The surface of ABC transporter arginine-binding protein 1 that this binder covers is made of the end of a helix, the loop that follows it and a stretch of β-strand. Hydrophobic side chains lie there among charged ones and exposed backbone groups. The protein comes from Pseudomonadota, and the chain shown may be a single domain of it.

Target sequence: MIVAGMTPTPEREKRISFSQPVTAFGPGLVVRDDNKKVYRSQQDLKGDIVGTMTGTDYTQALIKSGIPKEVKVYDSPADMMHDLSLGRIAAGMNDYPVMKYHEKSGAYKGMHVVDGYKPEHIAPMAFGVKKGNDKLLADINTALTAMKADGTLQKIKAKWGMP

The binder is a nanobody of 122 residues.

Starting sequence: QVQLVESGGGLVQAGGSLRLSCAASGSIVKIYRMGWYRQAPGKQRELVAVILDDGTAIYADSVEGRSTISSDNAKNTVYLQLSSLKPEDTAVYYCNAFAQLAPDTGGPKHYWGQGTQVTVSS

Both chains are numbered sequentially, without an antibody numbering scheme. All structures here are predicted, and every change in binding is computed from them rather than measured.

At the outset, the nanobody's CDR1 and CDR2 meet the target's helix and the beginning of its loop, while CDR3 reaches from the helix across the loop to the strand. Each mutant is made from the best design so far, called the parent sequence, and is compared with it.

Mutant H110N, assessed against the target, shows a large loss in predicted affinity. In the parent, H110 of CDR3 hydrogen-bonds to the backbone of the target's G66 and P68 and rests against G66 and K69. With asparagine, no reliable complex emerges. An amide can also donate hydrogen bonds, so the ring's reach and flat face may be what suit this loop.

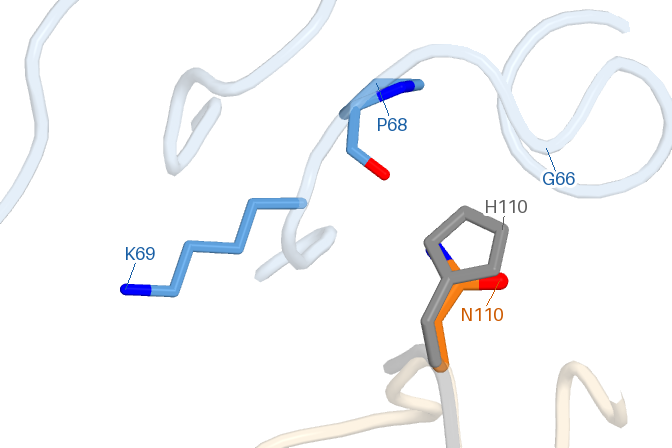
H110N overlaid on the parent's pose near target G66, P68 and K69, with the old side chain gray, the new one orange and target residues blue. These views use one predicted model apiece and draw its polar contacts as dashes; a bond that most other predictions lack is treated as absent in the text.

The substitution G107T falls far short of the parent sequence in the prediction. G107, also in CDR3, only grazes the target's E70 and V71, yet the mutant's placement becomes uncertain. Such faint contacts do not explain the loss. Possibly the loop needs a backbone conformation that glycine adopts more easily than β-branched threonine.

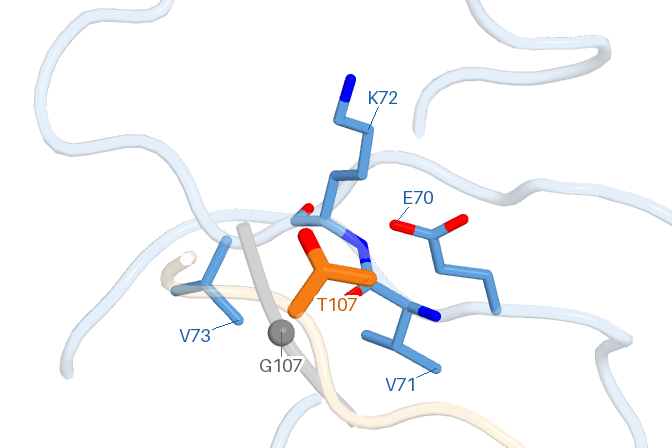
G107T overlaid on the parent's pose, beside target E70, V71, K72 and V73.

Introduced into the binder, K109Y severely compromises the computed affinity. K109 of CDR3 lies against the target's E70, and the tyrosine mutant has no well-defined binding mode. A flexible, positive side chain is probably a better neighbor for glutamate than a neutral aromatic ring.

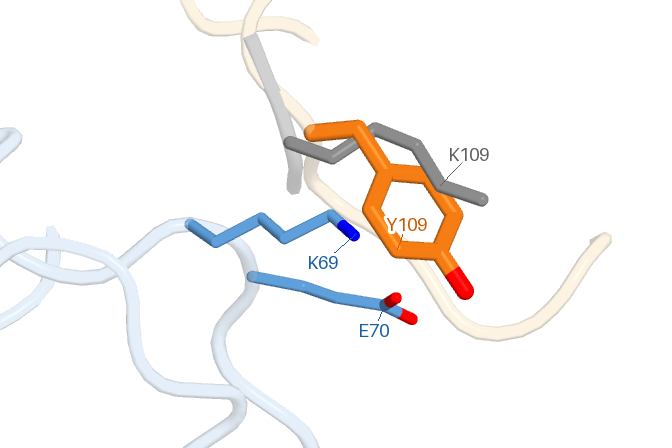
K109Y overlaid on the parent's pose, beside target K69 and E70.

With G107T+H110N, the binder is expected to bind the target much less avidly. The substitutions replace both the glycine near the target's strand and the histidine that holds its loop, and the complex cannot be modeled reliably. Each is damaging alone, and neither compensates for the other.

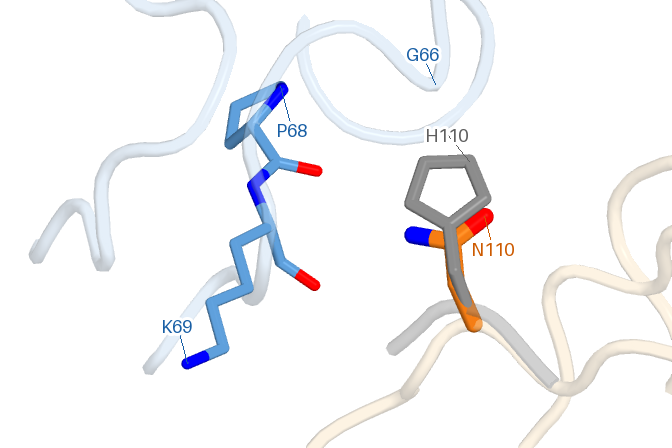
H110N of the double mutant, overlaid on the parent's pose near target G66, P68 and K69.

Modeling suggests that, upon P108F, the binder loses much of its affinity. P108 of CDR3 sits against the target's I63 and shares a backbone hydrogen bond with V71. Phenylalanine leaves the arrangement in doubt. Although it keeps the position hydrophobic, its ring may be too large to fit while the backbones stay paired.

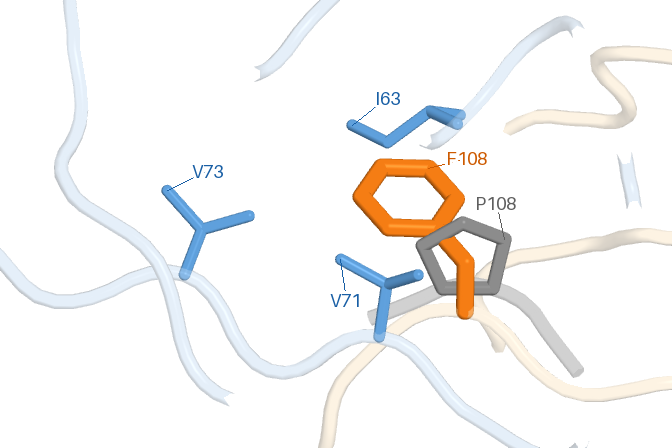
P108F with target I63, V71 and V73.

Mutant F98M+G107T shows a steep drop in predicted affinity and finds no convincing position on the target. The parent's F98, in CDR3, covers a nonpolar patch formed by the target's I63, G66 and V71. Methionine would offer that patch a flexible chain in place of a flat ring, but G107T is harmful enough alone that the effect of F98M cannot be read.

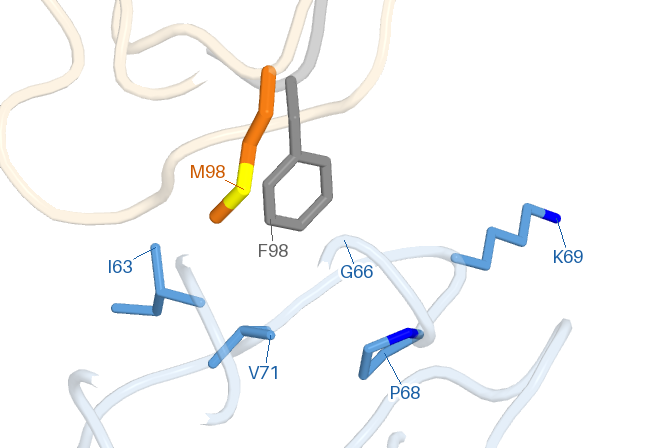
F98M of the double mutant, overlaid on the parent's pose near target I63, G66, P68, K69 and V71.

The pair Y32S+G107P is predicted to underperform the parent sequence by a wide margin, with no dependable complex. Y32 of CDR1 leans on the target's I63, and serine has little surface to offer in its place. Proline, meanwhile, restricts the backbone where G107 skirts the target's strand. Either could be responsible.

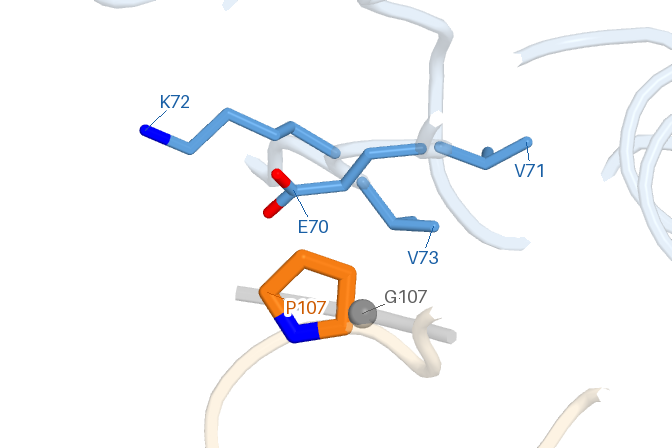
G107P of the double mutant, overlaid on the parent's pose beside target E70, V71, K72 and V73.

Built into the binder, D53S+G106F greatly reduces the modeled affinity. Both original residues are peripheral: D53 of CDR2 brushes the target's K64, and G106 of CDR3 brushes its V71 and K72. The mutant cannot be placed with assurance, which these slight contacts do not account for. Losing a negative charge near lysine or adding a ring beside the strand might each contribute.

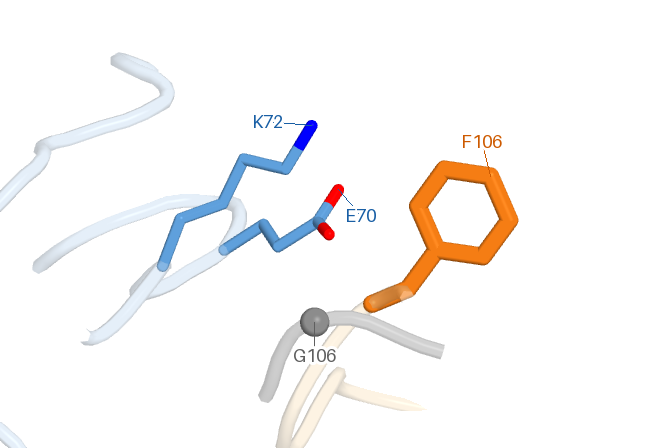
G106F of the double mutant, overlaid on the parent's pose beside target E70 and K72.

With R33K+H110N, predicted binding is far less avid, and the binding mode is unresolved. R33 of CDR1 hydrogen-bonds to the backbone of the target's K64 and S65 at the helix end, and lies against S65 and G66. Lysine keeps the charge but lacks the broad guanidinium group. Because H110N already causes a large loss, this mutant cannot show whether lysine would serve.

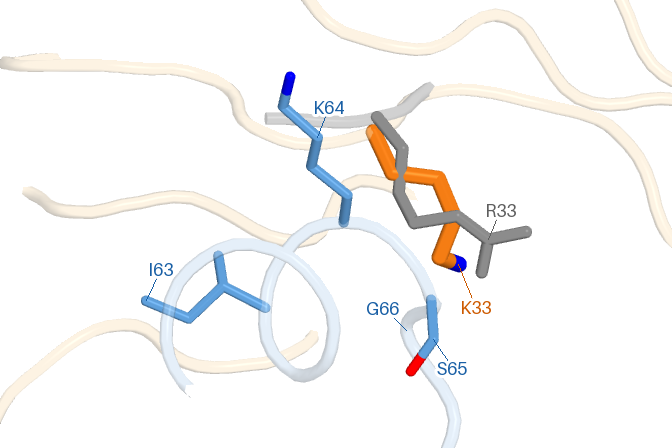
R33K of the double mutant, overlaid on the parent's pose near target I63, K64, S65 and G66.

Modeling indicates that, upon G106R+K109R, the binder gains a great deal of affinity. Where G106 hardly reached the target, R106 lies against K72 and Y74 and forms a backbone hydrogen bond with V73, extending the pairing of CDR3 with the target's strand. R109 keeps the lysine's contact with the target's E70 and adds a salt bridge to it. Arginine plausibly suits both places, since its long stem can pack against neighbors while its charged tip reaches solvent or a carboxylate. The two substitutions share the credit, as neither is tested alone, and this mutant becomes the parent sequence.

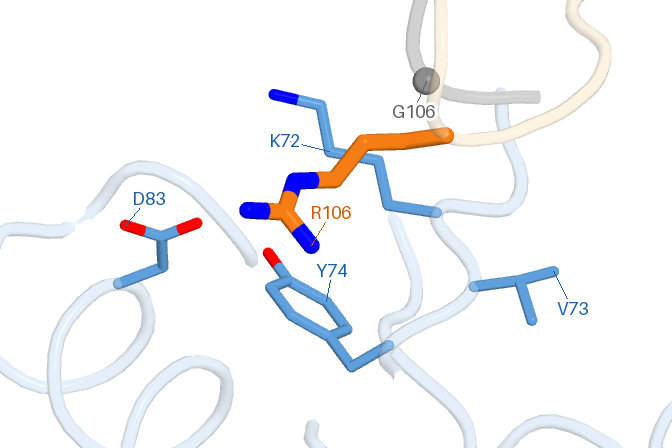
G106R of the double mutant, with target K72, V73, Y74 and D83.

Mutant L52M+H110S, set against the target, gives a large loss in computed affinity and no trustworthy complex. L52 of CDR2 is only just in contact with the target's K64. H110 retains its hold on the target's loop in this parent, where it also makes a backbone hydrogen bond with K69. Serine is probably too short to reproduce the ring's contacts, in keeping with H110N, although L52M may share the blame.

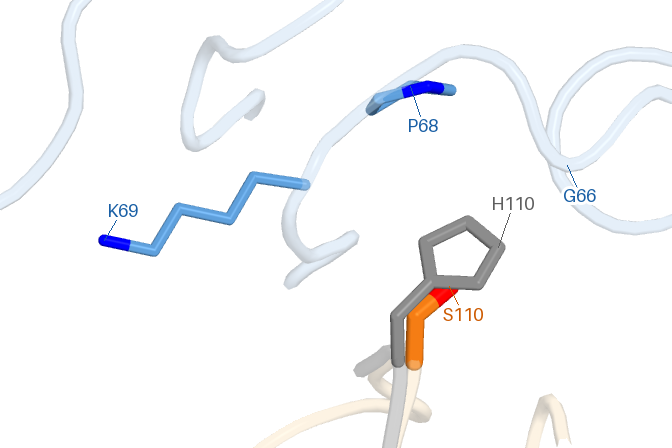
H110S of the double mutant, overlaid on the parent's pose near target G66, P68 and K69.

The single substitution L52F stands far below the parent sequence in the prediction. The leucine's marginal contact with the target's K64 hardly explains why the mutant has no settled position. One possibility is that a larger, rigid ring crowds the binder's neighboring side chains at the helix end.

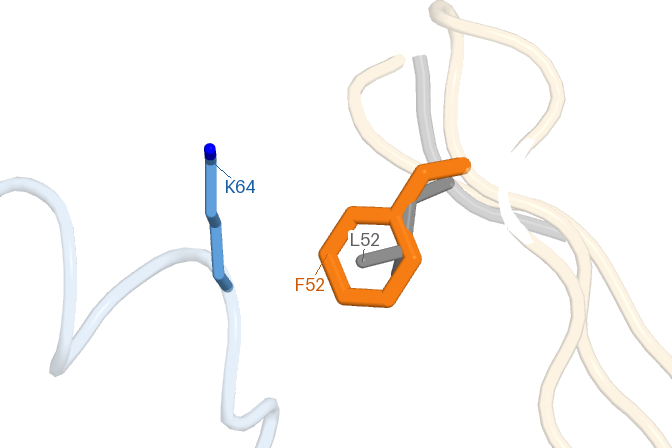
L52F overlaid on the parent's pose, beside target K64.

Placed in the binder, F98R sharply lowers the predicted affinity. In this parent, F98 rests on the target's I63 and G66, whereas the arginine mutant yields no credible complex. A charge is likely to be costly on this nonpolar patch, where no acidic partner is among the phenylalanine's contacts.

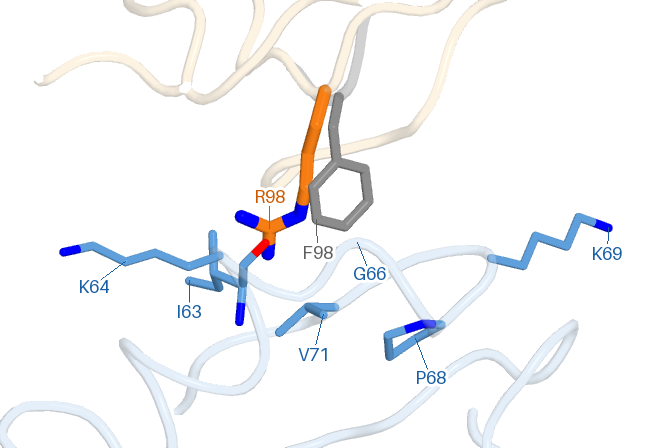
F98R overlaid on the parent's pose near target I63, K64, G66, P68, K69 and V71.

With P108V, the binder may well bind the target more avidly, according to the model. Valine preserves the proline's contact with the target's I63 and its backbone hydrogen bond with V71, though it no longer packs against V71. Elsewhere, the binder's R106 gains contact with the target's V73 and a salt bridge to D79, while H110 gives up its backbone bond with K69. Valine is compact, unlike the phenylalanine tried in the earlier parent, and favors extended backbones, so it may let CDR3 settle better along the strand. The mutant becomes the parent sequence, retaining both new arginines.

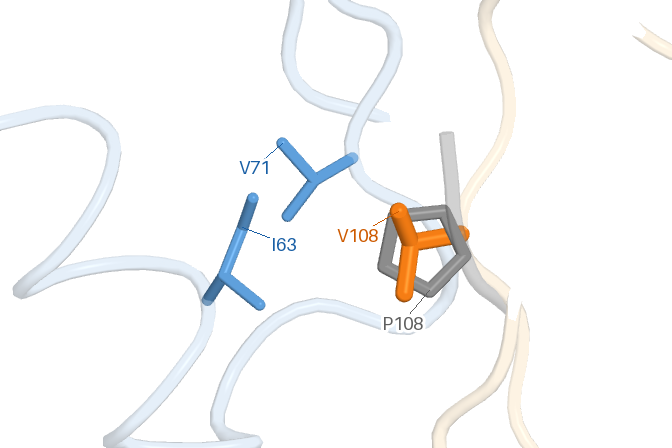
P108V with target I63 and V71.

Modeling suggests that, upon D54P+F98W, the binder loses substantial affinity and its orientation becomes uncertain. Proline removes the salt bridge between D54 of CDR2 and the target's K64, and constrains that loop. Tryptophan enlarges the ring that covers the target's I63, G66 and V71. Lost charge pairing and crowding are both plausible causes, and this mutant does not separate them.

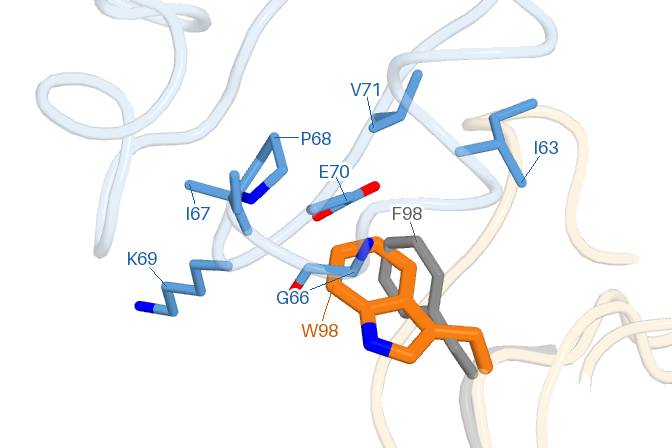
F98W of the double mutant, overlaid on the parent's pose near target I63, G66, I67, P68, K69, E70 and V71.

Mutant R33I shows a large loss in predicted affinity for the target. Isoleucine has no side-chain donors to replace the arginine's hydrogen bonds to the backbone of the target's K64 and S65. The binder is modeled in a different position, with I33 against the target's P21 and P124. This suggests that R33 helps to anchor the nanobody at the helix end.

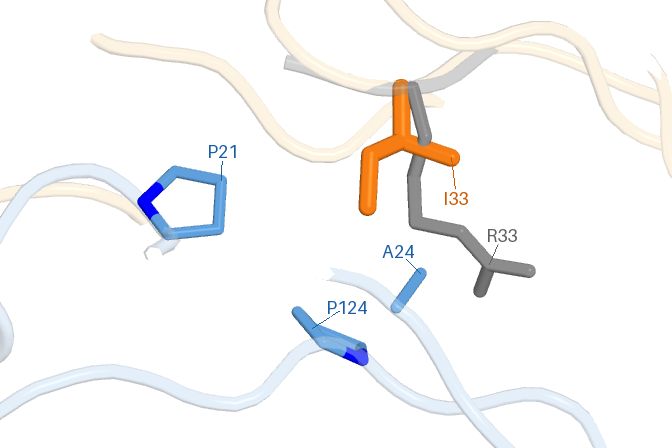
R33I with the parent binder overlaid on the mutant's pose, near target P21, A24 and P124.

The substitution R33H trails the parent sequence by a long way in the prediction, and no stable placement is found. Histidine can donate hydrogen bonds, but it is shorter than arginine and usually neutral. Taken with R33I, this implies that the target's backbone at K64 and S65 is best met by a long, charged donor.

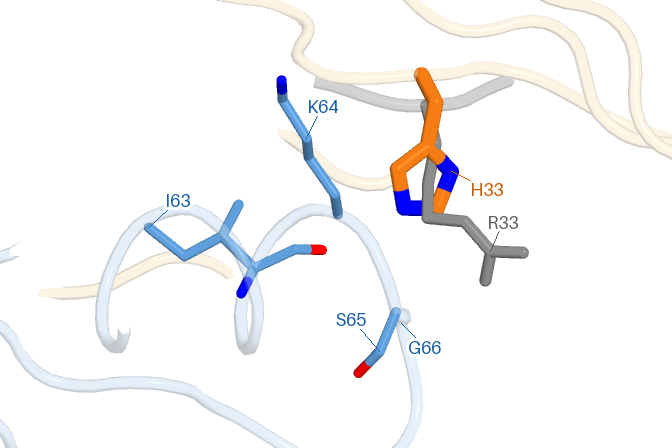
R33H overlaid on the parent's pose near target I63, K64, S65 and G66.

Introduced into the binder, Y32I weakens the computed affinity. Isoleucine still touches the target's I63, as tyrosine does, but other contacts fall away: the binder's L52 no longer packs against the target's K64, F98 leaves V71, and R106 loses its salt bridge to D79. The aromatic ring may therefore help to set the angle of the whole nanobody. The parent sequence is retained.

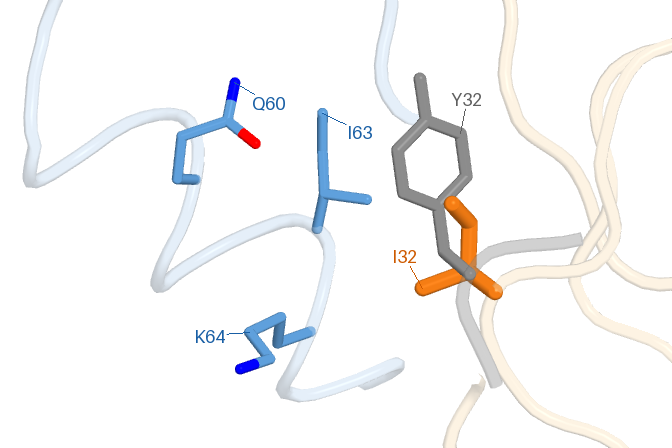
Y32I with target Q60, I63 and K64.

The best design overall carries G106R+P108V+K109R, all in CDR3. It is predicted to bind far better than the starting nanobody, through a confidently modeled interface.

Final sequence: QVQLVESGGGLVQAGGSLRLSCAASGSIVKIYRMGWYRQAPGKQRELVAVILDDGTAIYADSVEGRSTISSDNAKNTVYLQLSSLKPEDTAVYYCNAFAQLAPDTRGVRHYWGQGTQVTVSS

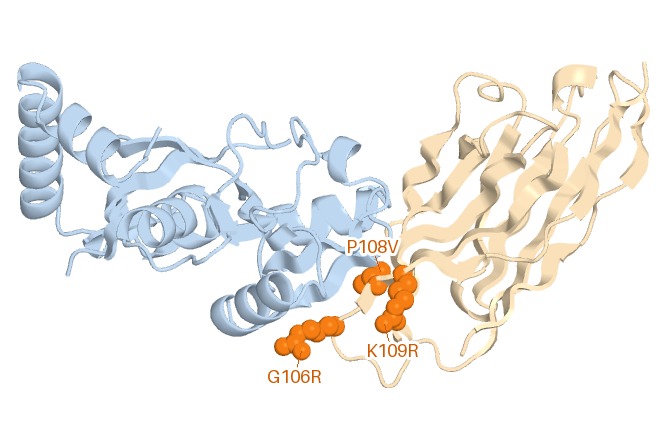
The whole final complex, with the target pale blue, the binder pale orange and the side chains that differ from the start shown as orange spheres.

On this target, the predictions favor a hydrophobic center surrounded by backbone hydrogen bonds and matched charges. The center is the target's I63, covered by the binder's aromatic Y32 and F98 and a compact residue at 108, where valine does better than proline. At the helix end, the binder's R33 bonds to the target's backbone, D54 pairs with K64, and L52 lies against that lysine. The target's loop is best served by histidine at binder position 110. Along the strand, the favored CDR3 pairs its backbone with the target's V71 and V73, keeps glycine at 107, and presents R109 to E70 and R106 to D79. The binder's D104 lies close to the target's E70, a possible repulsion that remains untested.

The predictions argue against bulky rings at binder positions 52, 108 and 109, a positive charge at 98, threonine at 107, and trading R33, H110 or Y32 for smaller side chains. Even positions that scarcely touch the target can be sensitive, and the favored substitutions are those that extend contact along its strand while keeping the hold on its helix and loop.